Engineer: The target is bacterial ribosome-binding factor A: MVTGGGKRATRVAELLREQIALILLHKSHDPRLKGLTVTGVEMSPDLKQARVFYLLREGADGEQVRTALKKALGFIKQELAREHLLRVMPEFFFLPDTGLDKAARLEELLHSLEVPESEKEPKG

The starting binder is an antibody Fv: VH: EVKLVESGGGLVQPGGSLKLSCATSGFTFSQYDFYWVRQNSEKRLEWVAFISSSGSKIFYADIVKGRFTISRDNAKNTLYLQMSRLKSEDTAMYYCTRVWLIIMFPDGTLPVFLDWGQGTLVTVSA VL: DIQMTQTTSSLSASLGDRVTISCRASQDISKNLNWYQQKPDGTVKLLIFYTYLPQSGVPSRFSGSGSGTDYSLTISNLEQEDIATYFCQQSRSYTMTFGGGTKLEIL

The two are predicted to dock like this:
Amino acid sequence: MVTGGGKRATRVAELLREQIALILLHKSHDPRLKGLTVTGVEMSPDLKQARVFYLLREGADGEQVRTALKKALGFIKQELAREHLLRVMPEFFFLPDTGLDKAARLEELLHSLEVPESEKEPKG
Amino acid sequence: EVKLVESGGGLVQPGGSLKLSCATSGFTFSQYDFYWVRQNSEKRLEWVAFISSSGSKIFYADIVKGRFTISRDNAKNTLYLQMSRLKSEDTAMYYCTRVWLIIMFPDGTLPVFLDWGQGTLVTVSA
Amino acid sequence: DIQMTQTTSSLSASLGDRVTISCRASQDISKNLNWYQQKPDGTVKLLIFYTYLPQSGVPSRFSGSGSGTDYSLTISNLEQEDIATYFCQQSRSYTMTFGGGTKLEIL
Repeated sequence: MVTGGGKRATRVAELLREQIALILLHKSHDPRLKGLTVTGVEMSPDLKQARVFYLLREGADGEQVRTALKKALGFIKQELAREHLLRVMPEFFFLPDTGLDKAARLEELLHSLEVPESEKEPKG
Repeated sequence: EVKLVESGGGLVQPGGSLKLSCATSGFTFSQYDFYWVRQNSEKRLEWVAFISSSGSKIFYADIVKGRFTISRDNAKNTLYLQMSRLKSEDTAMYYCTRVWLIIMFPDGTLPVFLDWGQGTLVTVSA
Repeated sequence: DIQMTQTTSSLSASLGDRVTISCRASQDISKNLNWYQQKPDGTVKLLIFYTYLPQSGVPSRFSGSGSGTDYSLTISNLEQEDIATYFCQQSRSYTMTFGGGTKLEIL
């Protein structure tokens, strides 16, 4: 039984991220899902809730991708069950990743300094 | 940092028009749905208009339908609300809000007002 | 439309207190209920979504519960920064509606 250990929830979260990413990339036949990238998973300590964060590629039709994802949720659950990662399948919440917003904000801050900072990547 | 900055509010006579703008930064604007939400003097919040990320779906609250037009310019990262035939009951603080659309298993969608601007005040008074 | 009711429009409490703010829907909203905090300066932020899921950065003293038509927000160990008006909002349909708000003052 998981007793609220952060290490176990973190480990399961990374395994789920990997498996969901593989399912979306390689096992789904819906081409609309090619625009969706799973960027992370957060698990509750009791492993009953999973927050799956995703990004859409630039130019993706977000409405069509989300429609495809909704249709695929049952399939994703079935494929995850085959991997036997968990005794009880958690509730899944698929959320747009707002971490990209932090990266964009860092770019704006660096530009506002008006020193040889000109892009989001390190100068090399 | 995510920023939503409304502008274009002001004092207008009944029957007048105003165009509100919401300038955004800190996120990929074209990937998100937006609402305009207003708060009247009694502090009641109500949604006004909705526009999807592509602009292909647009909905209006019944009380503003035919008078207000929501639009977006994804190249300028800006949301708009054109208001016409304004009435005294349209007096409110107008917020632009970024929608966080959460998809839940087995079959559910939960729209959430994730980020709110500071608001722009519209006063309709004779 | 689904009507959302917060029967308590204003309440006062002391620092360190625990308060519960109630929200009732006119029909079953199946936990599609969000909570927002509006500070005195007008700033609005998301606190709780889907009845009980905290938004990132929200202190653990905020919690939500409920089902069906009856929902609540609980704030434990009140702090000065919790002076605000709290709104519930249903997302059962795209015609999203808000409760009337509960103004919290700390004495």

Where do they meet?

Analyst: On a target strand and a neighbouring helix. HC and LC mark the antibody's heavy and light chains, with numbering sequential along each chain. In CDR-H3, HC Ile103 and Phe105 form backbone hydrogen bonds with target Phe94 and Phe92. Side chains from both antibody chains cover target Phe93 and Leu95. On the helix, target Arg66 forms a salt bridge with HC Asp33, and target Glu63 takes hydrogen bonds from HC Ser52, Ser54 and Ser56. All structures and binding outcomes here are computed, and none is measured.

Engineer: Would aspartate in place of HC Ser54, with tyrosine in place of LC Leu53, mature affinity?

Analyst: No, predicted affinity erodes sharply, so the start remains the working design. The serine bonds to target Glu63 and the leucine rests on target Phe93, but the edited antibody cannot be placed reliably. Aspartate may repel the glutamate, though the bulkier tyrosine could also be responsible.

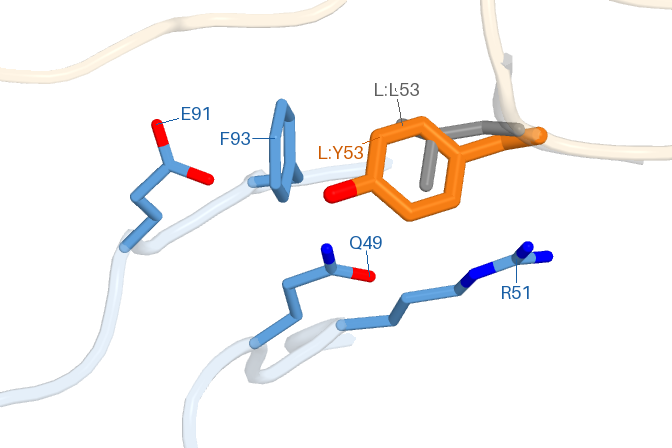
Tyrosine in place of LC Leu53, laid onto the earlier pose near target Arg51 and Phe93, with the old side chain gray, the new one orange and target residues blue. These views use one predicted model apiece and draw its polar contacts as dashes; the text goes by what most predictions agree on, which may be fewer bonds.

Engineer: Would glutamine in place of HC Gly26, with methionine in place of HC Asp33, raise or lower binding?

Analyst: Lower it greatly, the prediction says. Both sit in CDR-H1, where the glycine only grazes target Asp101 and the aspartate pairs with target Arg66. No dependable bound arrangement emerges afterwards. Losing the salt bridge is a plausible cause, since methionine has no charge.

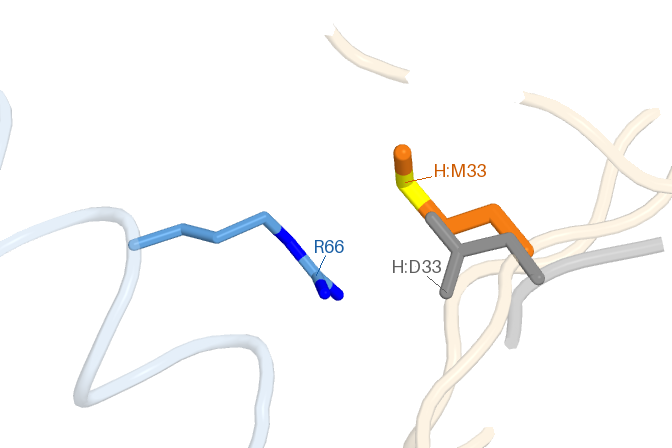
Methionine in place of HC Asp33, with target Arg66.

Engineer: True or false: asparagine in place of HC Tyr32, with arginine in place of HC Ile103, strengthens binding.

Analyst: False; modelled binding gets far weaker. The tyrosine lies against target Pro96, and the isoleucine against target Arg66, Leu69 and Lys70. The new contacts are too uncertain to read, but arginine between two positive side chains may be repelled.

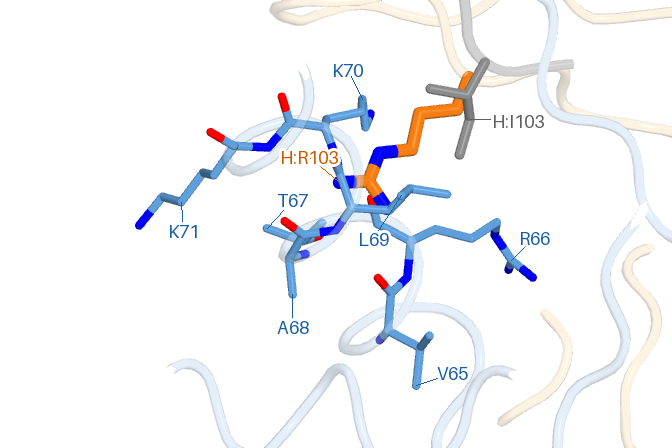
Arginine in place of HC Ile103, laid onto the earlier pose near target Arg66, Leu69 and Lys70.

Engineer: Does phenylalanine in place of both HC Asp33 and LC Tyr50 tend to improve or spoil binding?

Analyst: It is predicted to spoil it badly, leaving no trustworthy placement. The LC edit removes only a hydroxyl from a ring that meets target Phe93. The HC edit again removes the charge facing target Arg66, making it the likelier cause, although neither edit is isolated.

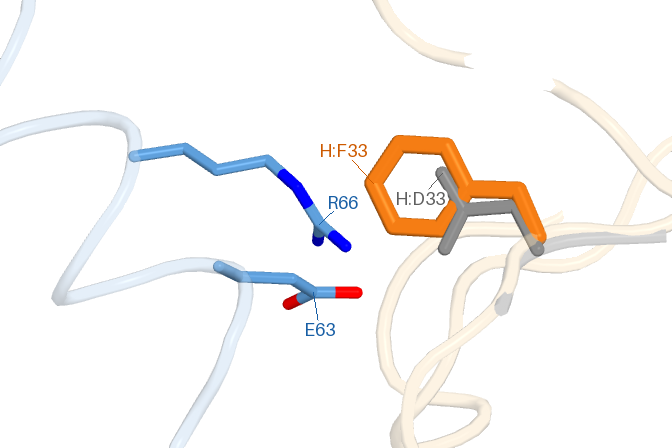
Phenylalanine in place of HC Asp33, with target Glu63 and Arg66.

Engineer: Is tyrosine in place of HC Lys57 an affinity-maturing edit?

Analyst: No, computed affinity falls. This CDR-H2 lysine only brushes target Glu63, whereas tyrosine presses against it. HC Trp100 gains contact with target Thr98, but HC Ser56 loses its hydrogen bond to the glutamate. That loss, or removing a positive charge near the acid, may outweigh the added packing.

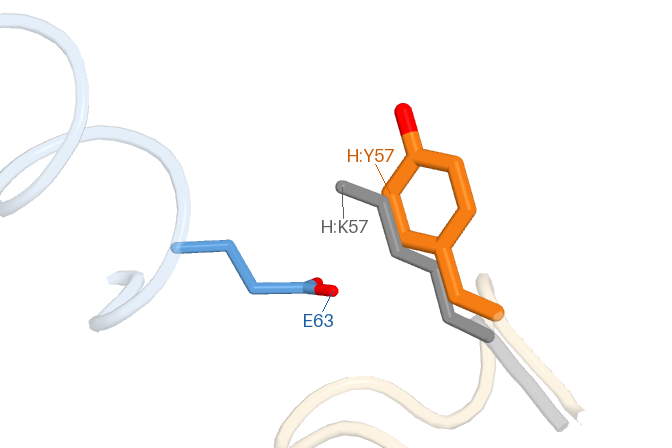
Tyrosine in place of HC Lys57, with target Glu63.

Engineer: Relative to the working design, would valine in place of HC Ile103 raise or lower binding?

Analyst: Neither; predicted binding is about the same, and isoleucine stays. Valine is one carbon smaller, yet keeps the contacts with target Arg66, Leu69 and Lys70 and the backbone bond to target Phe94.

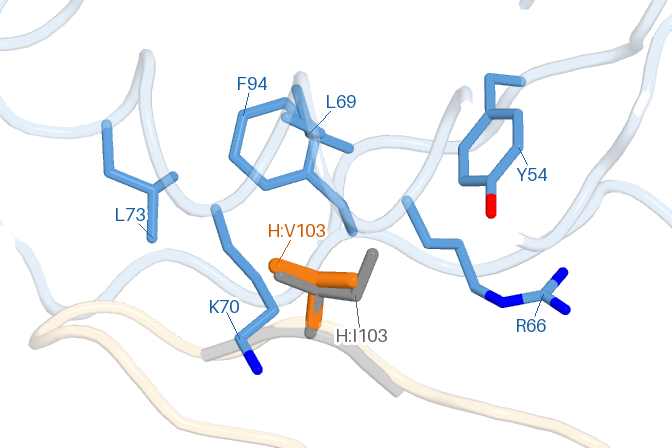
Valine in place of HC Ile103, with target Arg66, Leu69, Lys70 and Phe94.

Engineer: True or false: glutamate in place of HC Ile103 strengthens binding.

Analyst: False; modelled binding is essentially unchanged, so the edit is dropped. The backbone bond to target Phe94 survives, but the packing against the helix goes, as does that of HC Tyr32 on target Pro96. Attraction to nearby target Arg66 and Lys70 may compensate, though no salt bridge appears.

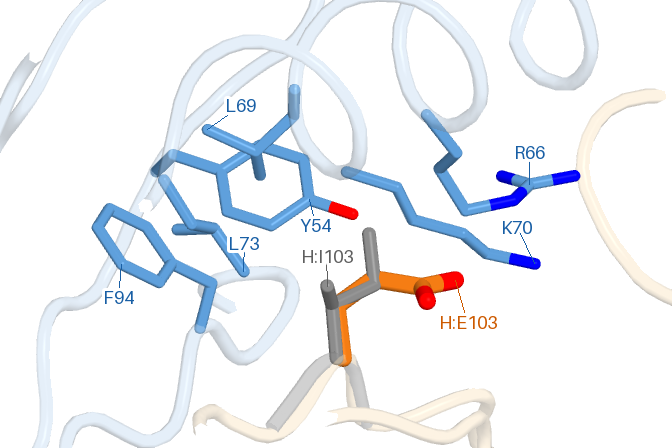
Glutamate in place of HC Ile103, with target Arg66, Lys70 and Phe94.

Engineer: Does serine in place of HC Gly108 improve or spoil binding?

Analyst: It improves predicted binding and joins the working design. Neither residue at this CDR-H3 position holds a lasting contact with the target, so contacts do not explain the gain. Serine is less flexible than glycine and might steady the loop.

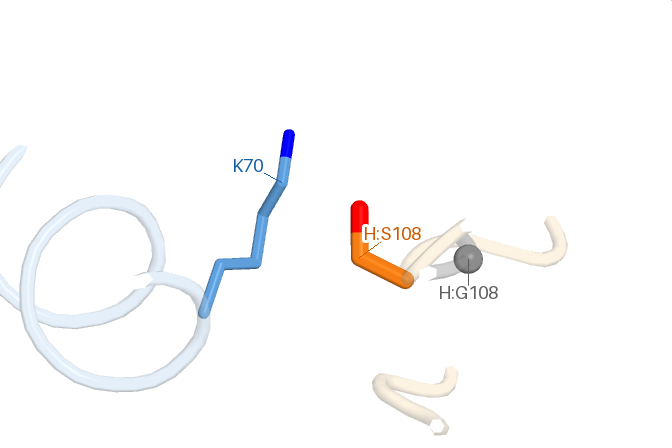
Serine in place of HC Gly108, with target Lys70.

Engineer: Would glutamate in place of HC Gln31, with valine in place of LC Leu53, mature affinity?

Analyst: No, expected affinity drops steeply. Glutamine hydrogen-bonds to the backbone of target Leu56, while glutamate, which lacks the amide donor, merely rests against that residue. Valine meets target Phe93 as leucine does. The lost bond is a reasonable suspect, but the smaller LC side chain may contribute.

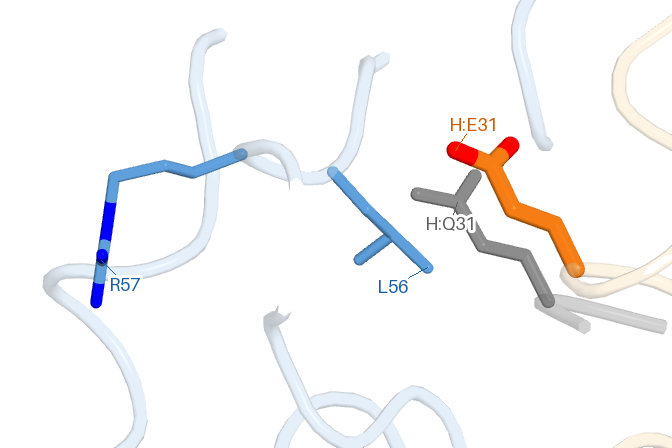
Glutamate in place of HC Gln31, with target Leu56 and Arg57.

Engineer: Would methionine in place of HC Phe105, with leucine in place of LC Pro54, raise or lower binding?

Analyst: Raise it, by the prediction, and both are carried forward. In the working design the phenylalanine sits against target Leu73; methionine only skims that residue and target Phe92. In CDR-L2, leucine keeps proline's backbone hydrogen bond to target Arg51. These contacts offer no clear reason for the gain.

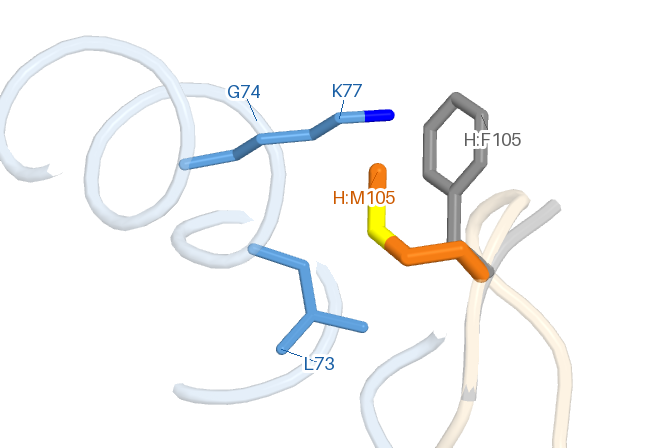
Methionine in place of HC Phe105, with target Leu73, Gly74 and Lys77.

Engineer: True or false: lysine in place of HC Met104, with glycine in place of HC Asp107, strengthens binding.

Analyst: True, computed binding improves, and both enter the working design. Lysine preserves methionine's packing on target Phe93 and adds a salt bridge to target Glu91. Glycine, like the aspartate, lightly touches target Lys70, and also brushes target Leu73. HC Met105 now settles against target Lys77 and Phe92, bonding to the latter's backbone, while HC Thr109 loses its packing on target Lys70. The new charge pair and a reseated loop may both help.

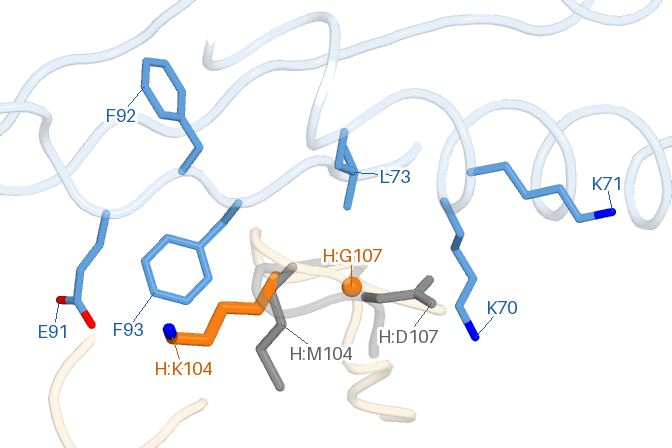
Lysine in place of HC Met104 and glycine in place of HC Asp107, with target Lys70, Leu73, Glu91 and Phe93.

Engineer: Does leucine in place of HC Trp100, with glutamine in place of HC Ile103, improve or spoil binding?

Analyst: It spoils modelled binding. Tryptophan covers target Leu95 and Pro96 and hydrogen-bonds to the proline's backbone; leucine keeps only the packing on the proline. Glutamine retains target Leu69 and the backbone bond, but leaves target Arg66 and Lys70. HC Thr109 also loses a hydrogen bond to that lysine, while HC Gln31 and LC Phe49 gain contacts with target Arg66 and Arg51, respectively. Since HC position 103 tolerates glutamate, the missing tryptophan seems the likelier cause.

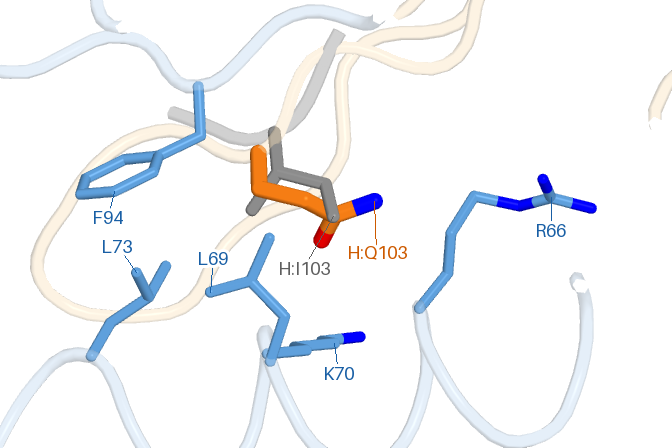
Glutamine in place of HC Ile103, with target Arg66, Leu69, Lys70 and Phe94.

Engineer: Would histidine in place of HC Tyr32, with leucine in place of HC Pro106, mature affinity?

Analyst: No, it erodes predicted affinity. Histidine gives up tyrosine's hold on target Pro96. The HC proline grazes target Lys70 and Leu73, and leucine grazes only the latter. HC Lys104 also loses its salt bridge and HC Met105 its contact with target Phe94, suggesting a disturbed CDR-H3.

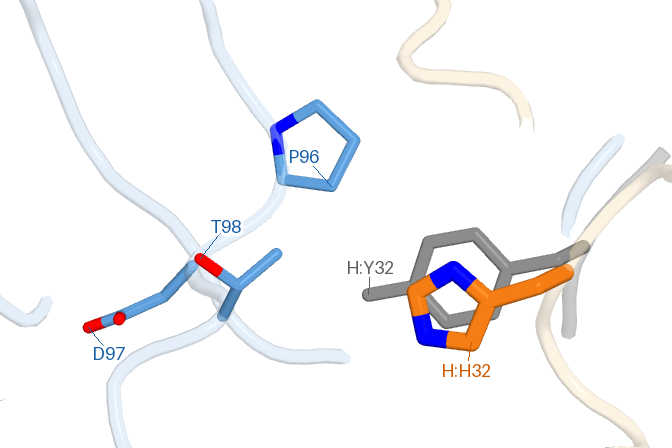
Histidine in place of HC Tyr32, with target Pro96, Asp97 and Thr98.

Engineer: Would tyrosine in place of HC Ser52 raise or lower binding?

Analyst: Neither; binding is expected to stay about level, so serine remains. Its hydrogen bond to target Glu63 gives way to ring packing on the same residue, apparently an even trade.

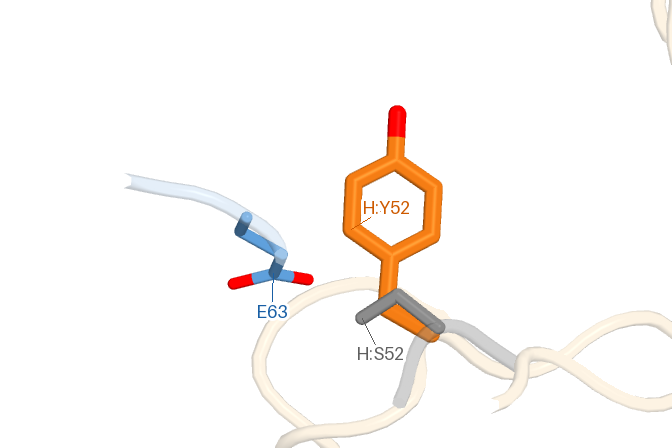
Tyrosine in place of HC Ser52, with target Glu63.

Engineer: True or false: phenylalanine in place of HC Tyr32, with histidine in place of HC Arg98, strengthens binding.

Analyst: False; predicted binding gets weaker. Phenylalanine scarcely reaches target Pro96, where tyrosine packs, and histidine loses arginine's faint contact with target Thr98. The backbone of HC Gly107 gains a hydrogen bond to target Lys70, but HC Ser54 loses its bond to target Glu63. Either edit could be shifting the loops.

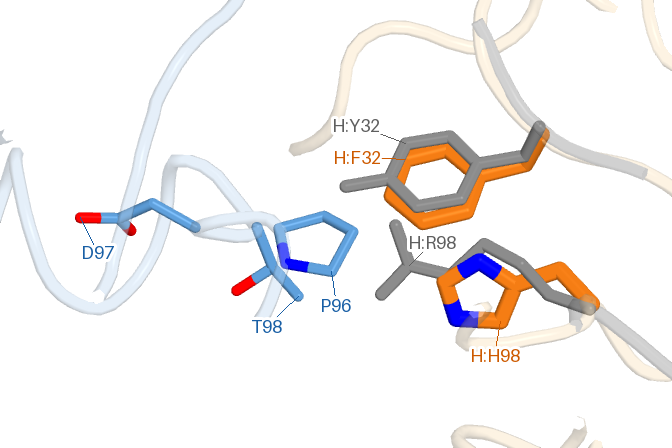
Phenylalanine in place of HC Tyr32 and histidine in place of HC Arg98, with target Pro96 and Thr98.

Engineer: Does threonine in place of HC Ser56, with methionine in place of HC Ile103, improve or spoil binding?

Analyst: It spoils computed binding severely. Threonine loses serine's hydrogen bond to target Glu63, while methionine keeps isoleucine's contacts. HC Thr109 also loses its bond to target Lys70. Those losses may outweigh a new backbone bond from HC Gln31 to target Arg66 and relief of the like-charge approach between HC Asp33 and target Glu63, but the size of the drop is hard to explain.

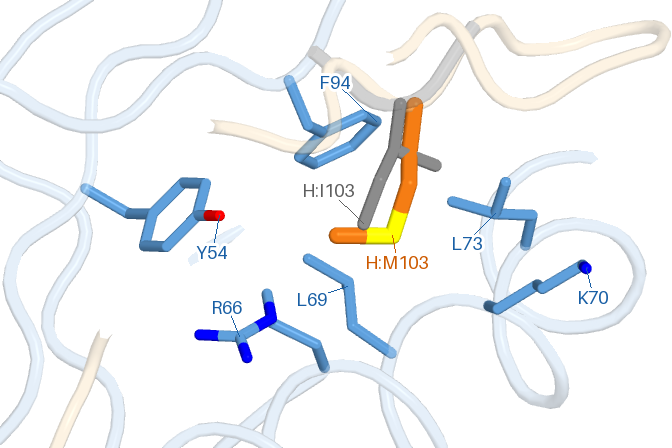
Methionine in place of HC Ile103, with target Arg66, Leu69, Lys70 and Phe94.

Engineer: Would arginine in place of HC Ser54, with tryptophan in place of LC Leu53, mature affinity?

Analyst: No, predicted affinity falls a long way. Arginine forms a salt bridge with target Asp61 and meets target Glu63 through packing and a backbone bond, replacing serine's hydrogen bond. Tryptophan adds target Gln49 to leucine's contacts with target Arg51 and Phe93. HC Ser53 gains a bond to target Glu63, and LC Tyr52 switches its bond from target Glu91 to Gln49. However, HC Met105 loses target Phe94 and HC Thr109 its bond to target Lys70, so the added bulk may unseat CDR-H3.

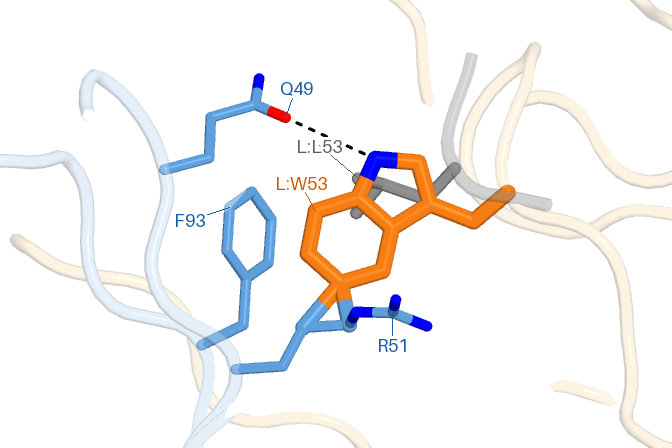
Tryptophan in place of LC Leu53, with target Gln49, Arg51 and Phe93.

Engineer: Which design is best overall?

Analyst: The working design carrying HC Lys104, Met105, Gly107 and Ser108, plus LC Leu54. It is predicted to bind far better than the start, with a confidently modelled interface. Its sequence is: VH: EVKLVESGGGLVQPGGSLKLSCATSGFTFSQYDFYWVRQNSEKRLEWVAFISSSGSKIFYADIVKGRFTISRDNAKNTLYLQMSRLKSEDTAMYYCTRVWLIIKMPGSTLPVFLDWGQGTLVTVSA VL: DIQMTQTTSSLSASLGDRVTISCRASQDISKNLNWYQQKPDGTVKLLIFYTYLLQSGVPSRFSGSGSGTDYSLTISNLEQEDIATYFCQQSRSYTMTFGGGTKLEIL

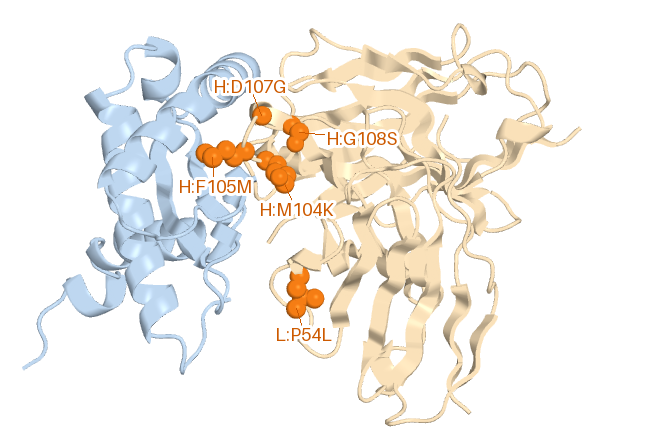
The whole final complex, with the target pale blue, the binder pale orange and the side chains that differ from the start as orange spheres.

Engineer: What does this target want from a binder?

Analyst: The predictions favor a CDR-H3 whose backbone pairs with target Phe92 and Phe94, with hydrophobic cover over target Phe93, Leu95 and Pro96. That cover includes HC Tyr32, Trp100 and Ile102 and LC Phe49, Tyr50 and Leu53. They also favor lysine at HC 104, reaching target Glu91, methionine at HC 105, and small residues at HC 107 and 108. Of the retained edits, only HC Ser108 shows its benefit alone.

Around that core, they favor keeping an acid at HC 33 for target Arg66, an amide at HC 31 for the backbone of target Leu56, and serines at HC 54 and 56 for target Glu63. HC 52 tolerates tyrosine, and HC 103 tolerates valine or glutamate.

They disfavor tyrosine at HC 57 and, on the weaker evidence of paired edits, arginine or methionine at HC 103 and replacing HC Tyr32, HC Trp100 or LC Leu53. Extra contacts from larger side chains do not by themselves mean better predicted binding.